An aspartate on a surface loop marks this site on a bacterial CENP-V/GFA domain-containing protein, taking hydrogen bonds from both chains of an antibody Fv. All structures and outcomes here are computed rather than measured, and real binding may differ.

Target: MLEGTCLCGSVRWNLSSIPTSATACSCTACRRYGTLWAYGWEGEEVTLSGQTTAFVRGDSLSFNFCPACGNVSHWRGLGTNEQGKRRVAVNLRLTEPGPIENVPIRHFDGLDSWESRPDDGKCVKDMWF

Starting antibody: VH: QVQLQESGPGLVKPSETLSLTCTVSGFSSYILVLHWVRQAPGKGLEWLGVIDSFGAIDYNTPFTSRLTISVDTSKNQFSLKLSSVTAADTAVYYCARSPLDGDIHWGQGTLVTVSS VL: EIVLTQSPDFQSVTPKEKVTITCRASQSVIDDLHWYQQKPDQSPKLLIKHASTLLSGIPSRFSGSGSGTDFTLTINSLEAEDAATYYCQQNLNRKWTFGQGTKLEIK

Computed backbone of the complex, before any changes:
């Protein structure tokens, strides 16, 4: 189990297990937020608590941030699948670095190619600190 | 760069089901949103529906009873089925991808003719 | 449903002249309004995104303006190759809609 909190503590997320990768996306939004993503289904691998404000960009997802401290907590898909499940991603920067320091970085080109770049062997500790 | 390719039969008989696939390069664990649009000969663009790579779907209201859109992540494919077709369903069918922040990309389109 | 209404439906224009095409939305789409050019037997080609941002490789004679409900595509000096059908499209949410199209012909 891994827990993340925004800077002021009012927004929280939980992951059921340590993620197998941390996604660094190069799109203009993710680059500006500086986020590292771990994915899951809301109400399954991921639980969310606390009040957020949503920023919708385009027609794919909303970015959710704490209205008090501004921390980007997660994104949420704009709809649900046939089972009523919603895809979410949590911002791994909201958790303490120790438990995830050796998680591999997945470099995703969200700006141009929309493909993962070749694995460069970097882990969270190499990109974070 | 994302590449989109529509494929399917060019001819479908009335009352049967039209089936198309859209194969997307660069498919990933990041959310990918795929739209279906069609254009009848000499007519405008008509949005049919949308699905993301995690299965969230919205349909254009007139099509809700006949249209099924799906995704198969193991094949990097999105599919469209339109049942009970008539000559009015003759059109060029496009898939289009709407990235979060990039440009909307369209496939080349595939003509489907509904005829006996 | 957000309805997009283009004007005019059809226009015959002399080369080198200025052409203006409008798109009116039934409710605000903020700046989530995009313009496409479509030539016969081709897929739609995106010209302008988010009301006014010209895509790379599109001639500078094309421009877009507006926000909310009223949008305009302008071609400042029409070229023969600009004869095409033009569509506006909104994606404020996942449910896209298109304008009915504006066909431009060269006199």
């Amino acid at each position: 189990m891994l827990e993340g909190t925004c800077l002021c503590g009012s927004v929280r997320w939980n992951l059921s297990s340590i993620p197998t990768s941390a996604t660094a996306c190069s799109c203009t939004a993710c680059r500006r937020y500086g986020t590292l993503w771990a994915y899951g289904w809301e109400g399954e691998e991921v639980t969310l608590s606390g009040q957020t404000t949503a920023f919708v960009r385009g027609d794919s997802l909303s970015f959710n941030f704490c209205p008090a401290c501004g921390n980007v907590s997660h994104w949420r898909g704009l709809g649900t699948n046939e089972q009523g499940k919603r895809r979410v991603a949590v911002n791994l920067r909201l958790t303490e670095p120790g438990p995830i320091e050796n998680v591999p970085i997945r470099h995703f080109d969200g700006l141009d190619s929309w493909e993962s770049r070749p694995d460069d062997g970097k882990c969270v500790k190499d990109m974070w600190f | 760069q994302v590449q989109l390719q529509e494929s399917g039969p060019g001819l479908v008989k009335p009352s049967e089901t039209l089936s198309l696939t859209c194969t997307v390069s660069g498919f990933s664990s990041y959310i990918l949103v795929l739209h279906w649009v069609r254009q009848a000969p000499g007519k405008g663009l008509e949005w049919l529906g949308v699905i993301d790579s995690f299965g969230a779907i919205d349909y254009n209201t007139p099509f809700t009873s006949r249209l099924t859109i799906s995704v198969d992540t193991s094949k990097n494919q999105f599919s469209l089925k339109l049942s009970s077709v008539t000559a009015a369903d003759t059109a060029v069918y496009y898939c289009a991808r709407s990235p979060l922040d990039g440009d909307i990309h369209w496939g080349q389109g595939t003509l489907v003719t509904v005829s006996s | 449903e957000i309805v997009l209404t283009q004007s005019p439906d059809f226009q015959s224009v002399t080369p080198k002249e200025k052409v203006t095409i409008t798109c009116r939305a039934s409710q605000s789409v903020i700046d989530d309004l995009h313009w496409y050019q479509q030539k016969p037997d081709q897929s739609p080609k995106l010209l302008i995104k988010h009301a006014s941002t010209l895509l790379s490789g599109i001639p500078s004679r094309f421009s877009g303006s507006g926000s909310g409900t009223d949008f305009t595509l302008t071609i400042n000096s029409l070229e023969a190759e600009d004869a095409a059908t033009y569509y506006c499209q909104q994606n404020l949410n996942r449910k896209w809609t298109f304008g009915q199209g504006t066909k431009l012909e060269i006199k």

Numbering is sequential along each chain. Antibody residues are marked VH or VL; all others, including that aspartate, Asp59, are the target's. Each mutant is made from the incumbent, the best design so far.

## Mutant 1: VH 54

With VH phenylalanine 54 to tyrosine, is the antibody a stronger or weaker binder than the incumbent?

Prediction: Neither, about on par.

Either ring rests against Trp41 and Arg87. This CDR-H2 position gains a backbone hydrogen bond with Asn81 without evident benefit, so phenylalanine stays.

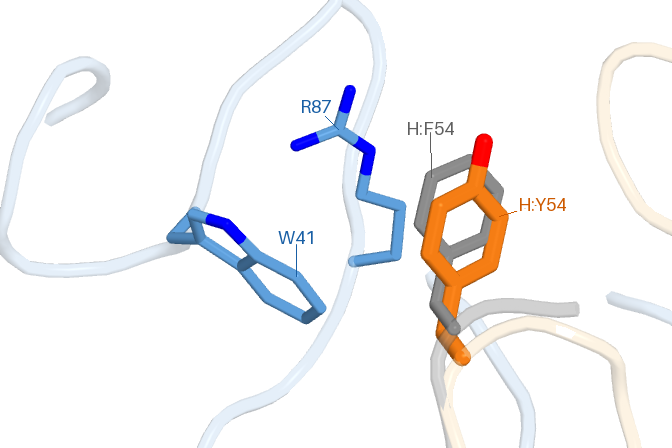
VH phenylalanine 54 (gray) to tyrosine (orange), with the target's Trp41 and Arg87 in blue. Here and below, any dashes link polar atoms that lie close in one sampled model; the text counts only contacts that most of the models share.

## Mutant 2: VH 33

Does VH valine 33 to isoleucine impair binding?

Prediction: Yes, severely.

Both side chains touch Ser60 from CDR-H1. Elsewhere, VH Leu100 trades Phe63 for Trp114, suggesting that the extra bulk shifts how the antibody sits.

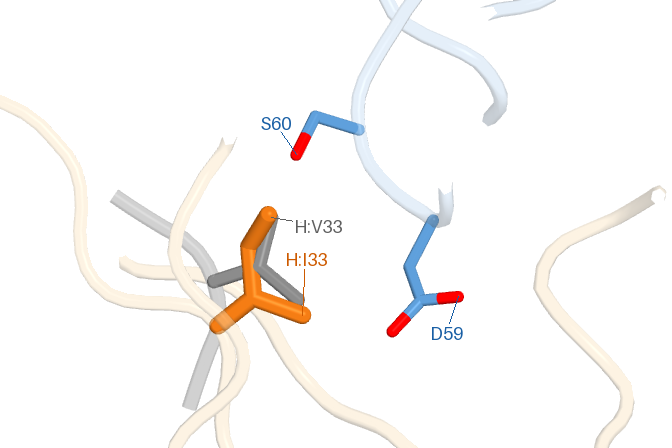
VH valine 33 to isoleucine, with Asp59 and Ser60.

## Mutant 3: VH 30 and 101

Do VH tyrosine 30 to valine and VH aspartate 101 to tyrosine together favour binding or disfavour it?

Prediction: They strongly disfavour it.

In CDR-H1, valine keeps Phe108 but loses Tyr39 and Trp114. In CDR-H3, the new tyrosine touches Thr28 and Arg57 but forfeits aspartate's hydrogen bonds and salt bridge, although VL Asp32 now pairs with Arg57. Neither mutation can be blamed alone.

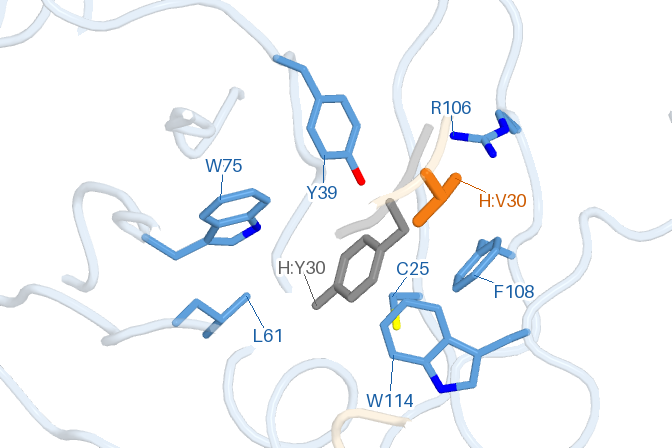
VH tyrosine 30 to valine, with target residues including Tyr39, Phe108 and Trp114.

## Mutant 4: VL 94

Does VL arginine 94 to asparagine tighten or loosen the modelled complex?

Prediction: It loosens it greatly.

Arginine reaches from CDR-L3 to lie against Asp59 and Leu78. Asparagine may be too short for this, but the mutant cannot be placed reliably, so its contacts are unknown.

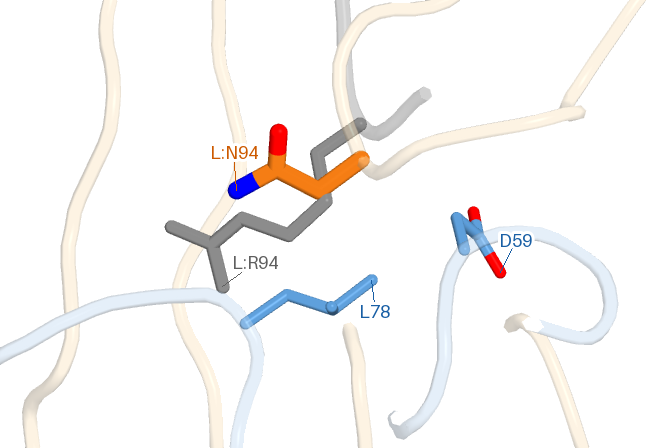
VL arginine 94 to asparagine, with Asp59 and Leu78.

## Mutant 5: VH 99

Would adopting VH proline 99 to valine improve our hit?

Prediction: No, it is a lateral change.

Valine leans on Trp114, which proline only grazes, but its CDR-H3 neighbour VH Asp101 loses the salt bridge to Arg57. The effects may cancel, and proline stays.

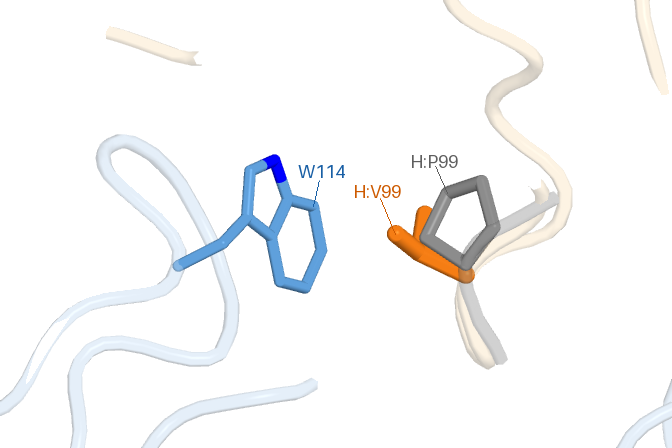
VH proline 99 to valine, with Trp114.

## Mutant 6: VH 31

Is VH isoleucine 31 to leucine likely to make the antibody stickier toward the target?

Prediction: No, likely unchanged.

This CDR-H1 side chain moves from Trp75 to Ser60 and Leu61, while VH Ser29 loses its hydrogen bond to Arg106. The exchange appears even and is not kept.

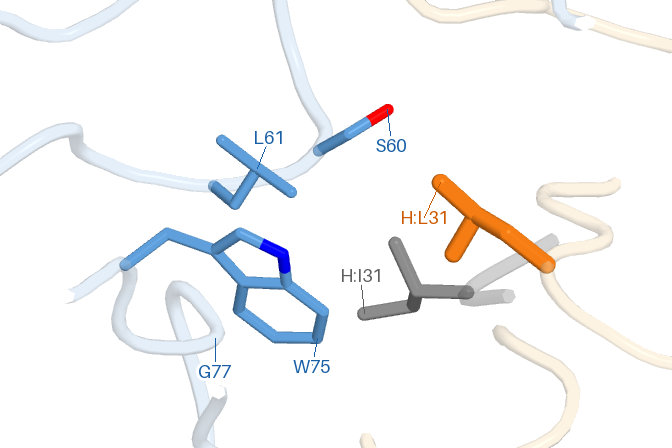
VH isoleucine 31 to leucine, with Ser60, Leu61 and Trp75.

## Mutant 7: VH 101

Does VH aspartate 101 to proline give a stronger or weaker binder?

Prediction: Much weaker.

Aspartate hydrogen-bonds to the backbone and side chain of Thr28, in a helix, and pairs with Arg57. Proline lacks that chemistry and may also distort the loop, though no dependable structure shows this.

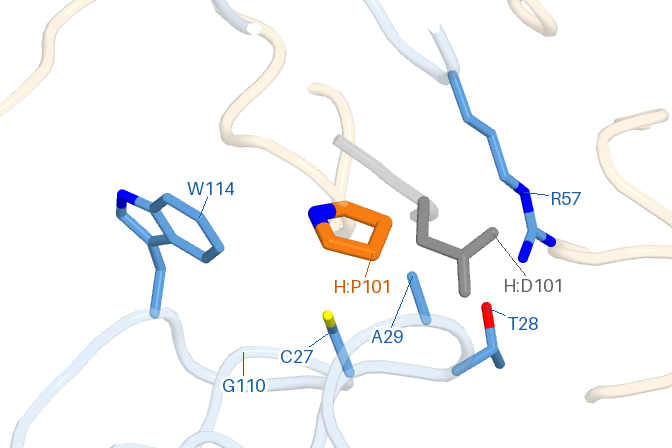
VH aspartate 101 to proline, with Cys27, Thr28 and Arg57.

## Mutant 8: VH 100

Does VH leucine 100 to tryptophan impair binding?

Prediction: Yes, badly.

Leucine nestles from CDR-H3 among Cys27, Arg57, Leu61 and Phe63. An indole is plausibly too large for this mostly hydrophobic niche, although the mutant's placement is uncertain.

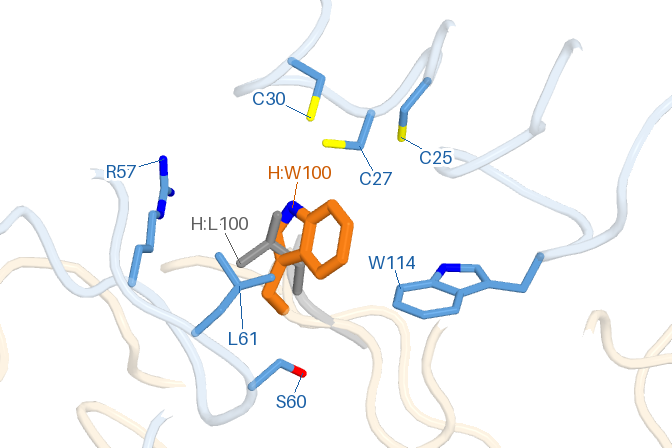
VH leucine 100 to tryptophan, with Cys27, Arg57 and Leu61.

## Mutant 9: VH 32

Does VH leucine 32 to tyrosine favour binding or disfavour it?

Prediction: It disfavours it.

This CDR-H1 leucine only brushes Trp114, whereas tyrosine lies against it. The contacts do not explain the decline.

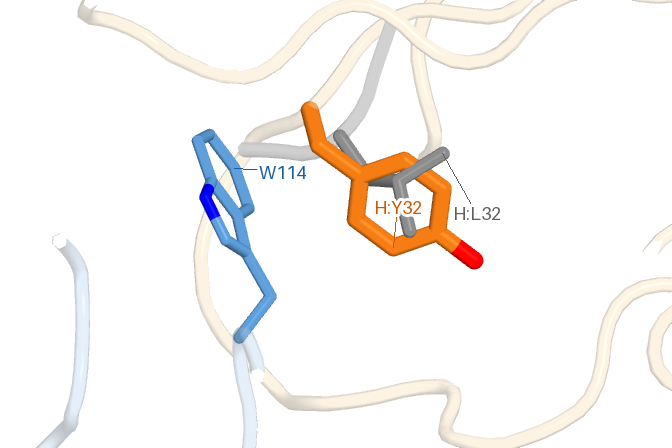
VH leucine 32 to tyrosine, with Trp114.

## Mutant 10: VL 93

Does VL asparagine 93 to glycine tighten or loosen the modelled complex?

Prediction: It tightens it, and this mutant becomes the incumbent.

Asparagine scarcely meets Asp59, whereas glycine forms a backbone-to-backbone hydrogen bond with Gly58. VL Asp32 also bonds to the Gly58 backbone and VL His50 meets Arg57, though VL Arg94 leaves Asp59. Removing the side chain probably lets CDR-L3 settle closer to the target loop.

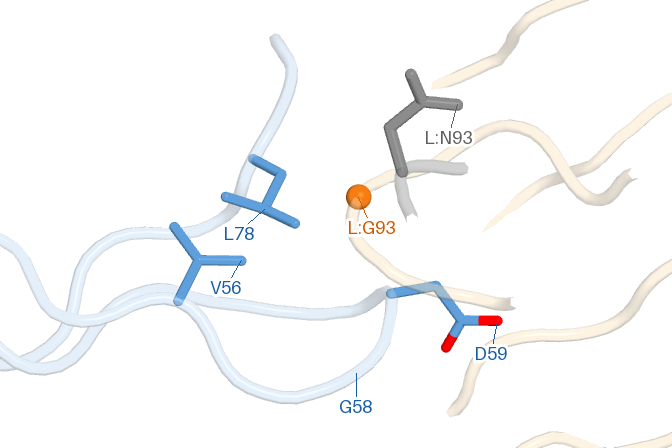
VL asparagine 93 to glycine, with Gly58 and Asp59.

## Mutant 11: VH 33

Would adopting VH valine 33 to serine improve our hit?

Prediction: No, it is a setback.

The hydroxyl replaces valine's contact at Ser60 with hydrogen bonds to Asp59 and Ser60. However, VH Ser29 loses Arg106 and VH Tyr30 loses Tyr39, which may outweigh the gain.

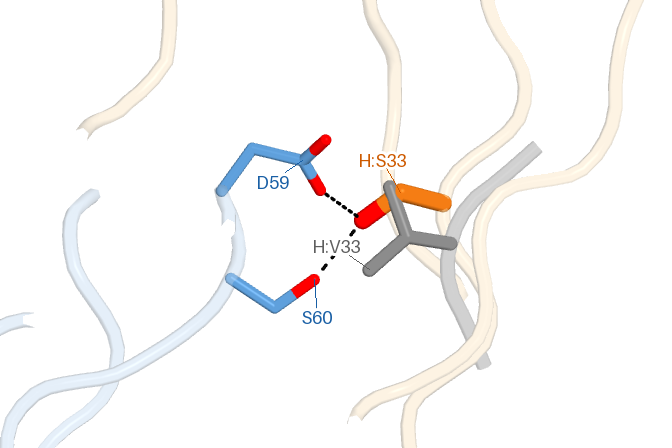
VH valine 33 to serine, with Asp59 and Ser60.

## Mutant 12: VH 54 and 99

Are VH phenylalanine 54 to tyrosine and VH proline 99 to valine together likely to make the antibody stickier toward the target?

Prediction: Yes, likely stickier, and both are carried forward.

Tyrosine keeps Trp41 and Arg87 and adds the backbone bond with Asn81. Valine touches Trp114, as proline does in this background, while VH Asp103 and VH His105 replace VH Tyr30 and VH Arg97 around that ring. Each mutation alone is neutral in the starting design, so the gain may depend on their pairing, on VL Gly93, or on both.

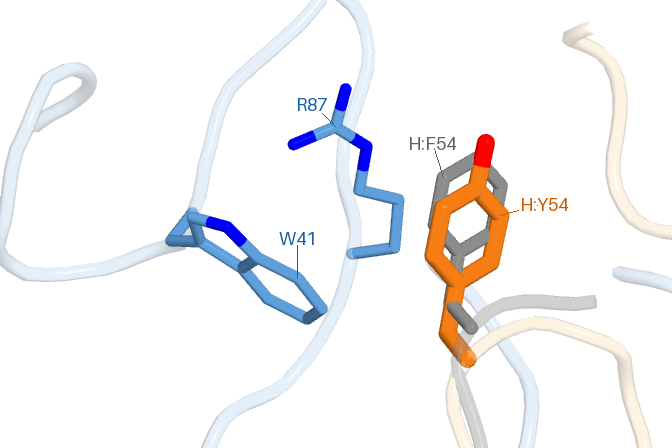
VH phenylalanine 54 to tyrosine, with Trp41 and Arg87.

## Mutant 13: VH 99

Does VH valine 99 to isoleucine give a stronger or weaker binder?

Prediction: Weaker.

Isoleucine still meets Trp114, but VH Val2, VH Asp103 and VH His105 all lose touch with it. The longer branch may hold the ring away from them.

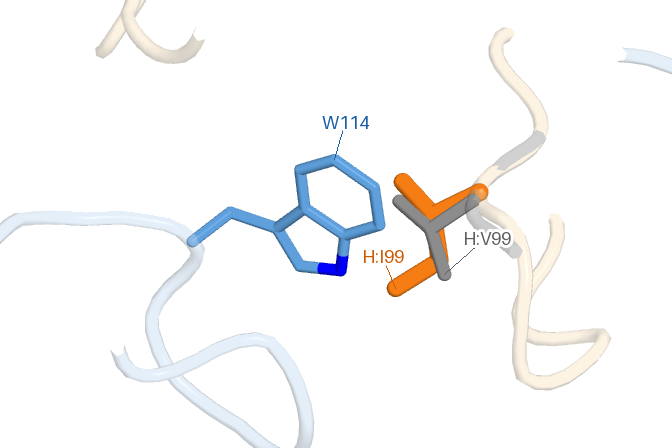
VH valine 99 to isoleucine, with Trp114.

## Mutant 14: VH 33

Does VH valine 33 to serine impair binding of the present incumbent?

Prediction: No, it improves binding and is kept.

Valine's contacts with Asp59 and Ser60 give way to a hydrogen bond to Ser60. VL Asn91 bonds to Asp59, VH Ile31 reaches Ser60, and VH Tyr30 regains Trp114 as VH Val2, VH Asp103 and VH His105 leave it. Unlike in mutant 11, the Tyr39 contact survives, suggesting that the changes at VH 54 and 99 help CDR-H1 accommodate serine.

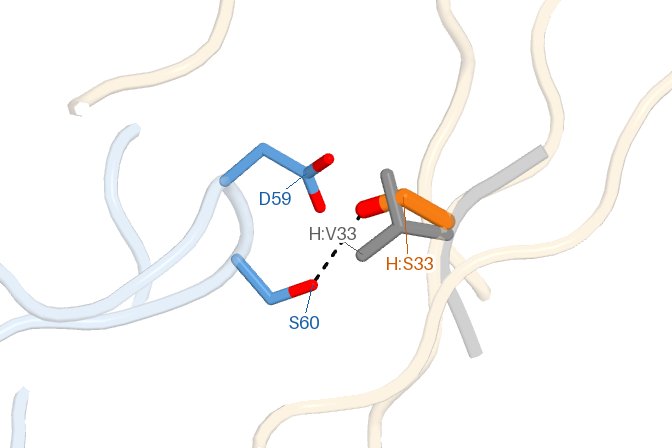
VH valine 33 to serine, with Asp59 and Ser60.

## Mutant 15: VH 56

Does VH alanine 56 to glycine favour binding or disfavour it?

Prediction: It disfavours it.

This CDR-H2 alanine sits against Gly79 and Thr80, which glycine merely skims, and VH Tyr30 also loses Trp114. The methyl group probably fills a small gap beside the target loop.

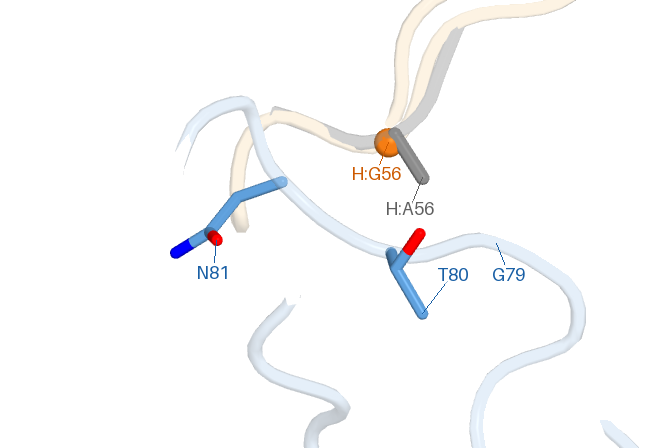
VH alanine 56 to glycine, with Gly79, Thr80 and Asn81.

## What the target wants

The best design is mutant 14, which carries VH Ser33, VH Tyr54, VH Val99 and VL Gly93. It is predicted to bind far better than the start, with a confidently modelled interface.

Final antibody: VH: QVQLQESGPGLVKPSETLSLTCTVSGFSSYILSLHWVRQAPGKGLEWLGVIDSYGAIDYNTPFTSRLTISVDTSKNQFSLKLSSVTAADTAVYYCARSVLDGDIHWGQGTLVTVSS VL: EIVLTQSPDFQSVTPKEKVTITCRASQSVIDDLHWYQQKPDQSPKLLIKHASTLLSGIPSRFSGSGSGTDFTLTINSLEAEDAATYYCQQNLGRKWTFGQGTKLEIK

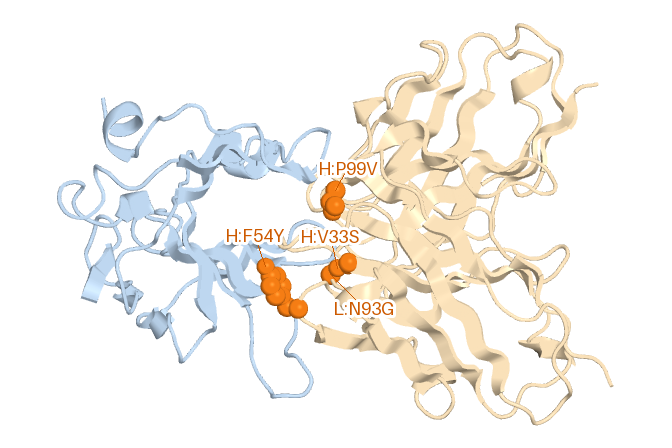
The final complex, with the target pale blue, the antibody pale orange and side chains that differ from the start as orange spheres.

The predictions favour polar partners around the loop from Arg57 to Ser60. VH His35, VH Ser98, VL Asn91 and VL Trp96 hydrogen-bond to Asp59, VL Gly93 meets the backbone of Gly58, and VL Asp31 pairs with Arg57. VH 33 does best small, with serine preferred only once VH Tyr54 and VH Val99 are present.

Around that loop, they favour leucine at VH 100 against Leu61 and Phe63, aspartate at VH 101 for Thr28, and a long arginine at VL 94 beside Leu78. Aromatic rings at VH 30 and 54 meet the target's aromatic strand residues, while a compact valine at VH 99 suits Trp114.

They argue against enlarging the side chains at VH 32, 33 and 100, going beyond valine at VH 99, replacing VH Asp101, or trimming VH Ala56 or VL Arg94. An added contact alone promises no gain, so each mutation is best judged in the design that will carry it.